# Mutating a nanobody against an actinomycete arginase

The target is an arginase from Actinomycetes, and the sequence used may cover just one domain of the protein.

Target sequence: MLINAVPQFQGALTERAPELPEGCVALAELAGHVLGVPVHHIRQTRETSPAVDGIANRAVLTGANRAAQLAALEAPGGPVLTIGGDCGVELIPIGVARYRFGPGLGVAWFDAHSDLNTAETSPSGAFHGMVLRSLLGEGDPEFAANPPVEPGRVVLAGTRAFDDAERAVVERGLVVETADVAAGLADADKVYVHLDLDVLDPAEFDGLNYPEPGGLTIERLVTMLRGLSDFEVVGAGITECVGTEVRVLAPVLEVLGELLTGKQ

The binder is a nanobody (VHH) of 114 residues.

Starting sequence: QVQLVESGGGLVQAEGSLRLSCLVSGDISGYYSLGWYRQAPGKQREFVARIFRSGTIYYADSVRGRFTISKDNSKKTLYLQMGSLQPEDTAVYYCRLYSTDDYWGQGTQVTVSS

Folding the sequences together gives this model.
């Protein structure tokens, strides 16, 4: 396995979004040390661009940032741990996994937020709140995945903050909301694990870009991730880190490495 | 190379029972799980049941409580015990081995008459 560090911040508009590149580097350094694997730093611009069609930084997100991630995933030689940056970076590695592994790809979505907005329903215009909707093939044509992740193949884990428009998507059955993530993935051929650190309670880790009260403990998150050890995990992402004091996350990185290598 | 051979299909009356077997040959030391799928005429292949290497089991909702998946590691055999069979269970049943490379059997016909 290897690590791609993707220091994108342009998918977020939060107050701490400018700290995402430094959080990405700190977390990637820890991950490379903990897992004993190479870290590839993927070039991302420091520039911003105007909002276009309701999406902030659209040209940056669809241009060089995307091209750099695609190039890095062309022939990785094994499973990749993608470290963001904002969670908008997940569009590329999950999209590549869907293309490579077919419609049977399942996704475990560990996130306090469902990320199911479109440009029309988003309160902010920040793409990191739209990335899962885009992976399902809906929303803006330049972001909508083709092929999409299939309806019912995404299982929300620890999600607790929804807009009304996002709740409507869940009610359509495009994603699965269940307490048992592994049971929700029982029919998946292969699994991708997405982890937004805001699934954690702010008391457990304070380097959160978008903190929500009532989150998971680190111990509970590790237990839930280990519940996926029966599956073939073909990739993973960990995102939304704005802190540089990341040592407390070492157990999370260890279990992601175990899932990606099949070592238990 | 891994091969999967299903047996035990046939004609059975509604409310009847049938036991399917899948003999696995070859080196499976790296597998994740074994499973059963079925395909009714004019329908897409659908998931029935899955047993992981760990022994963890999942069922499709349509068969939960009526079907039992099991394996015998010493005989390299996967089983599906089917009870309370209905005409809607009529299909070709396929054994699958989940690994880095996917392996499928050729299928066995199950026909449930009313």

Both chains are numbered sequentially, without an antibody numbering scheme. All structures here are computed, as is every judgment that a mutation helps, harms or preserves binding; nothing is measured.

The site on the target is largely acidic. One stretch runs from helical A182 and A183 through a loop (A186, D187, A188, D189) to K190 on a strand. Another loop contributes D230, F231 and E232. Each variant is built from, and compared with, the working design, meaning the best one so far.

## S33G

Replacing the nanobody's S33, in CDR1, with glycine is predicted to be severely damaging. The serine makes no steady contact with the target, yet the variant cannot be placed reliably. Contacts do not explain this, although glycine may make the loop too flexible.

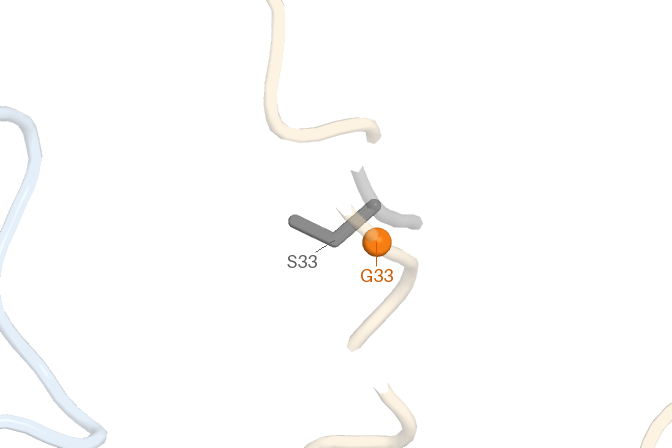
The S33G site, with no target residue near enough to draw; close-ups show old side chains in gray, new ones in orange and target residues in blue. The close-ups each come from a single predicted structure, whose polar contacts are dashed; some don't hold up in repeat predictions, and the text doesn't count them.

## R50L

R50L, in CDR2, is predicted to be highly damaging. The arginine hydrogen-bonds to the backbone of the target's A186 and A188. A leucine side chain cannot donate such bonds, and their loss probably explains why no dependable binding arrangement emerges.

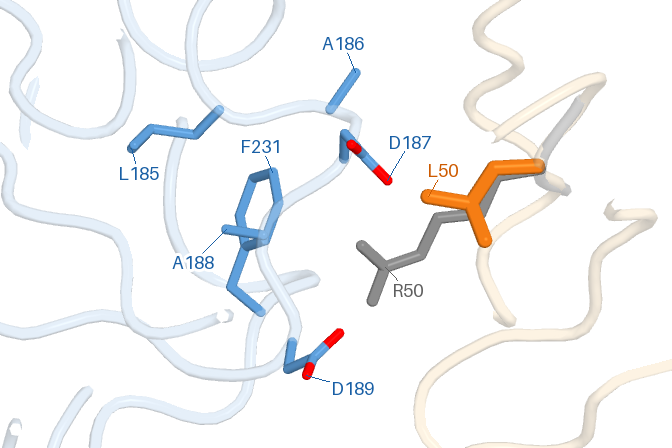
R50L overlaid on the working design's pose, near target residues A186, D187 and A188.

## Y32R

In CDR1, Y32R is predicted to be advantageous. The tyrosine rests against the target's F231 and E232. Arginine keeps that contact and adds hydrogen bonds to the backbone of D230 and F231. Its long chain and positively charged tip plausibly suit this acidic loop. This variant becomes the working design.

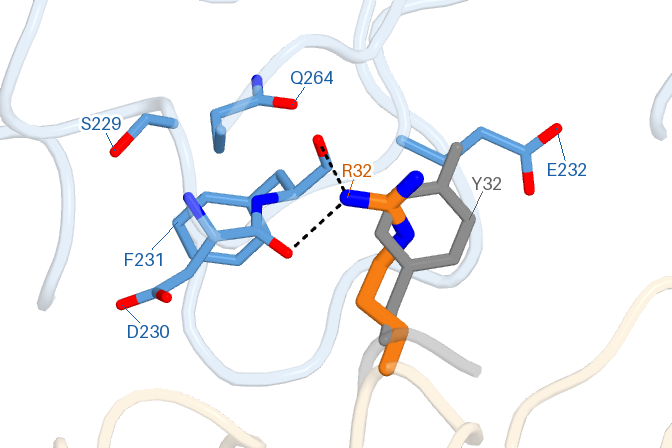
Y32R beside target residues D230, F231, E232 and Q264.

## Y58F, R96K and Y98F

Combining Y58F in CDR2 with R96K and Y98F in CDR3 is predicted to be advantageous. F58 lies against the target's A182, A183 and A186 as the tyrosine does, and these small nonpolar side chains have no need of a hydroxyl. K96 preserves the arginine's salt bridge to D189. F98 settles against D189, which Y98 only grazes, and the nanobody's S99 gains a backbone hydrogen bond to the target's K190.

CDR3 seems to fit more closely, but no single mutation can take the credit. All three enter the working design.

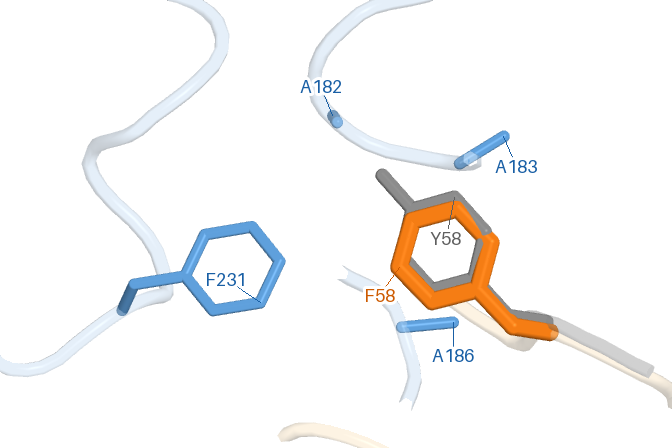
Y58F, one of the three mutations, with target residues A182, A183, A186 and F231.

## R32L, S54Y and F58W

This variant pairs R32L in CDR1 with S54Y and F58W in CDR2, and is predicted to be very damaging. In the working design's model, R32 leans on the target's F231 and E232, S54 hydrogen-bonds to D230, and F58 covers the alanine patch. The variant has no trustworthy placement. Lost charge at 32 or extra bulk at 54 or 58 could each be responsible.

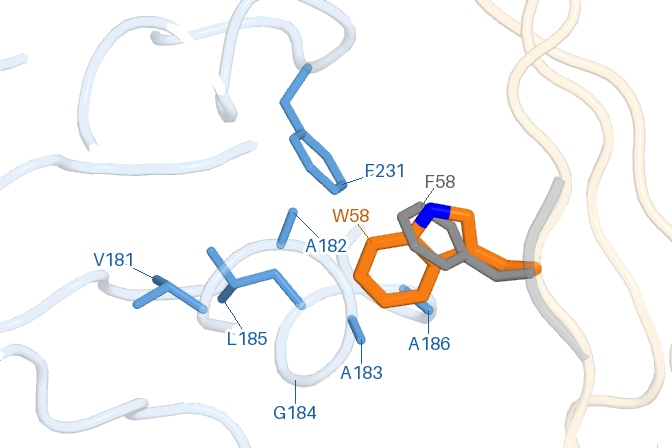
F58W superimposed on the working design's pose, near target residues A182, A183 and A186.

## R32F, F52A and S99F

Together, R32F, F52A and S99F, one in each CDR, are predicted to be strongly damaging. The model no longer settles on a position for the nanobody. R32F removes a positive charge beside the target's E232, and F52A removes the ring that lies against D230 and F231. S99 bonds to K190 through the backbone, which phenylalanine could do in principle, though its bulk might interfere. These effects cannot be separated.

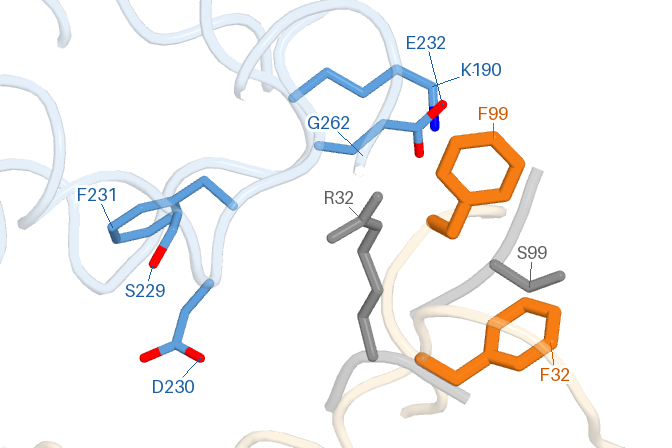
R32F and S99F laid onto the working design's pose, with target residues K190, D230, F231 and E232.

## F98M

The CDR3 mutation F98M is predicted to be damaging. Phenylalanine sits against the target's D189, whereas methionine holds no steady contact. A flexible chain may fill this space less well than a rigid, flat ring.

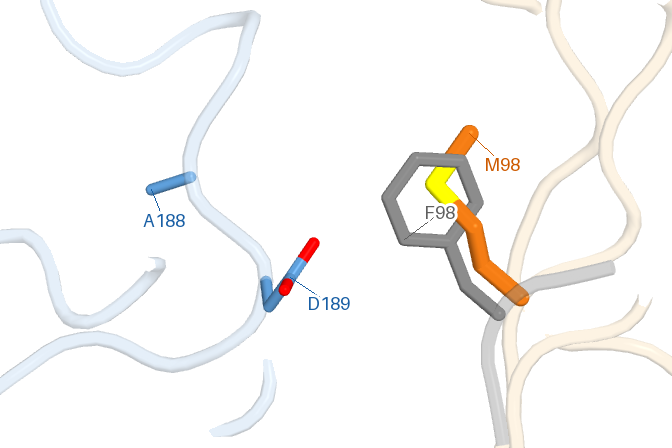
F98M near target residues A188 and D189.

## F98I

At the same position, F98I is predicted to be badly damaging. Isoleucine, shorter and branched near the backbone, only brushes the target's D189. Both replacements are hydrophobic, so shape appears to matter here, although contacts do not explain why isoleucine fares worse than methionine.

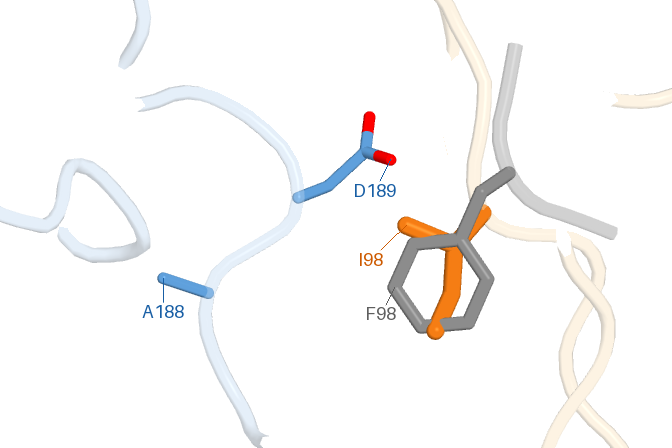
F98I near target residues A188 and D189.

## R32E, R50Y and F58L

Introducing R32E in CDR1 with R50Y and F58L in CDR2 is predicted to be severely damaging. No reliable complex results. Glutamate would put a negative charge beside the target's D230 and E232, tyrosine is unlikely to reproduce R50's bonds to the A186 and A188 backbone, and leucine offers the alanine patch less surface. The failure of R50L makes position 50 a suspect, but any of the three may contribute.

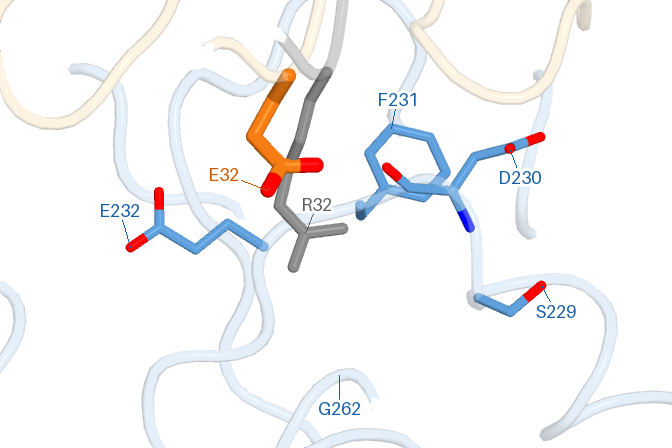
R32E overlaid on the working design's pose, near target residues D230, F231 and E232.

## D102V

D102V, in CDR3, is predicted to be advantageous. The aspartate sits close to the target's D189, pairing two negative charges. Valine instead makes a close, uncharged contact with D189, and the nanobody's T100 gains a backbone hydrogen bond to K190. Relieving the repulsion probably lets CDR3 lie closer to the target. The working design takes on V102.

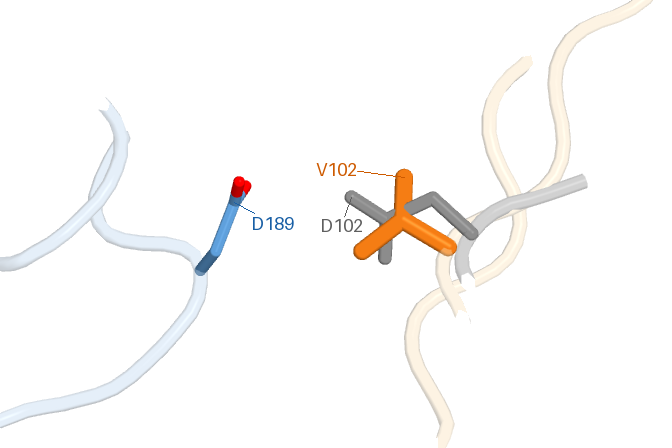
D102V beside target residue D189.

## F58R, K96N and T100G

The combination of F58R in CDR2 with K96N and T100G in CDR3 is predicted to be highly damaging. The nanobody's placement becomes uncertain. Arginine brings charge to the target's nonpolar alanine patch, asparagine cannot form K96's salt bridge to D189, and glycine may loosen the backbone that bonds to K190. Which matters most is unresolved.

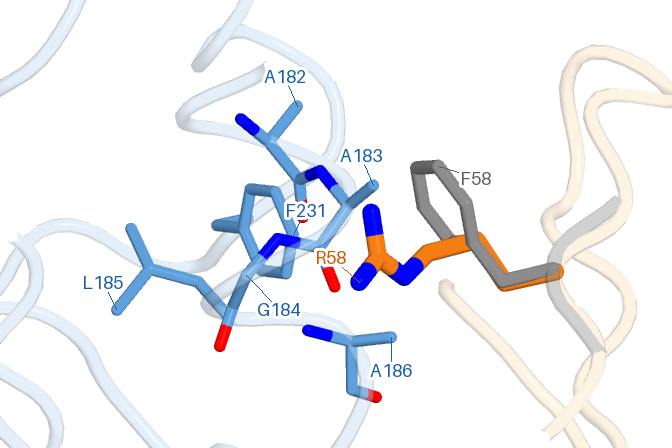
F58R superimposed on the working design's pose, near target residues A182, A183 and A186.

## R53E

Reversing a CDR2 charge with R53E is predicted to be very damaging. R53 has no steady partner on the target, so no lost contact accounts for the variant's lack of a credible binding mode. Longer-range repulsion from the acidic site is one possibility.

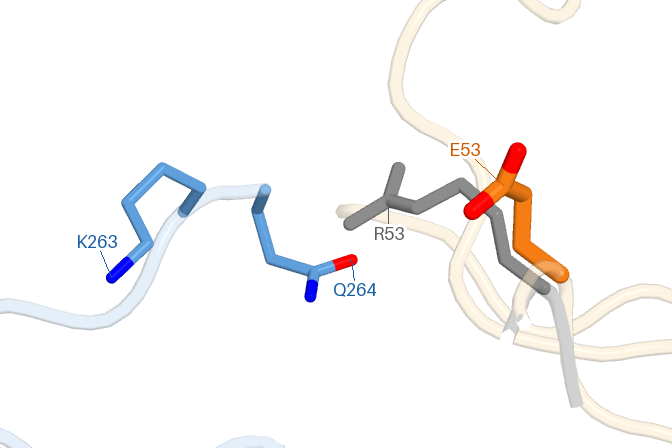
R53E laid onto the working design's pose, with target residues K263 and Q264.

## F52D

F52D, also in CDR2, is predicted to be strongly damaging. The phenylalanine lies against the target's D230 and F231, while the variant cannot be positioned with any certainty. Aspartate gives up the ring's surface and would bring a like charge toward D230, and both probably hurt.

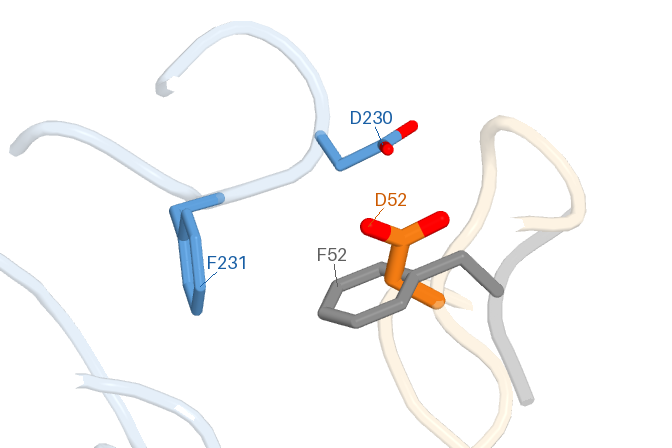
F52D overlaid on the working design's pose, near target residues D230 and F231.

## F98R

Placing arginine in CDR3 through F98R is predicted to be severely damaging. Whereas F98 contacts the target's D189, R98 lies against D230 and forms a salt bridge with it, with the nanobody in a different pose. An attractive new contact need not be an improvement when the rest of the interface shifts.

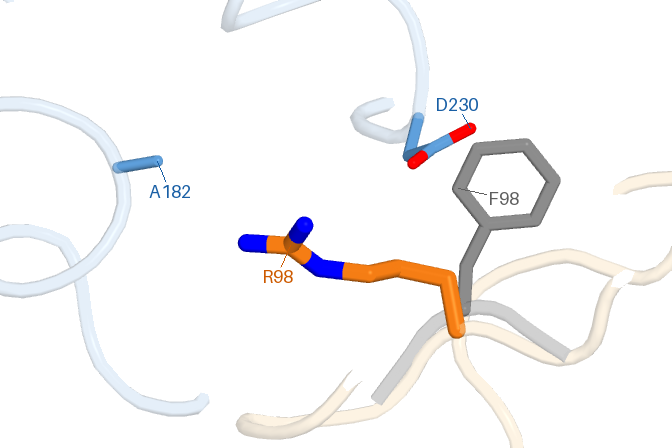
F98R with the working design laid onto the new pose, near target residues A182 and D230.

## The final design

The best design overall carries Y32R, Y58F, R96K, Y98F and D102V. It is predicted to bind far better than the starting nanobody, with a confidently modelled interface.

Final sequence: QVQLVESGGGLVQAEGSLRLSCLVSGDISGYRSLGWYRQAPGKQREFVARIFRSGTIFYADSVRGRFTISKDNSKKTLYLQMGSLQPEDTAVYYCKLFSTDVYWGQGTQVTVSS

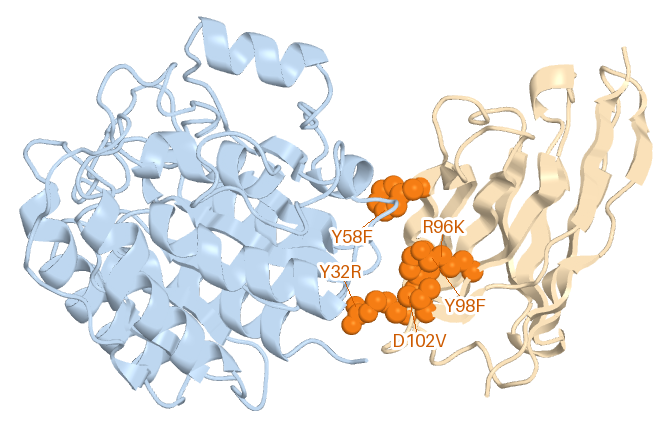
The final complex, with the target pale blue, the nanobody pale orange and side chains that differ from the start as orange spheres.

## What this target wants

Around the target's D230, F231 and E232, the predictions favor arginine at nanobody position 32, which in the final model bonds to the loop's backbone and to Q264. They also favor keeping the F52 ring, alongside the small hydroxyl residues S54 and T56 that bond to D230.

Along the other stretch, the favored design covers the target's alanines with aromatic F58 and bonds to the A186 and A188 backbone through R50. Framework residues Y37 and F47 meet D187, though neither is varied. The target's D189 is best served by a positive charge at 96, phenylalanine at 98 and an uncharged residue such as valine at 102, while the backbone at 99 and 100 bonds to K190.

The predictions argue against acidic residues at 52, 53 and 102, against giving up R50, and against methionine, isoleucine or arginine at 98. They also favor leaving S33 and R53 alone, even though neither steadily touches the target.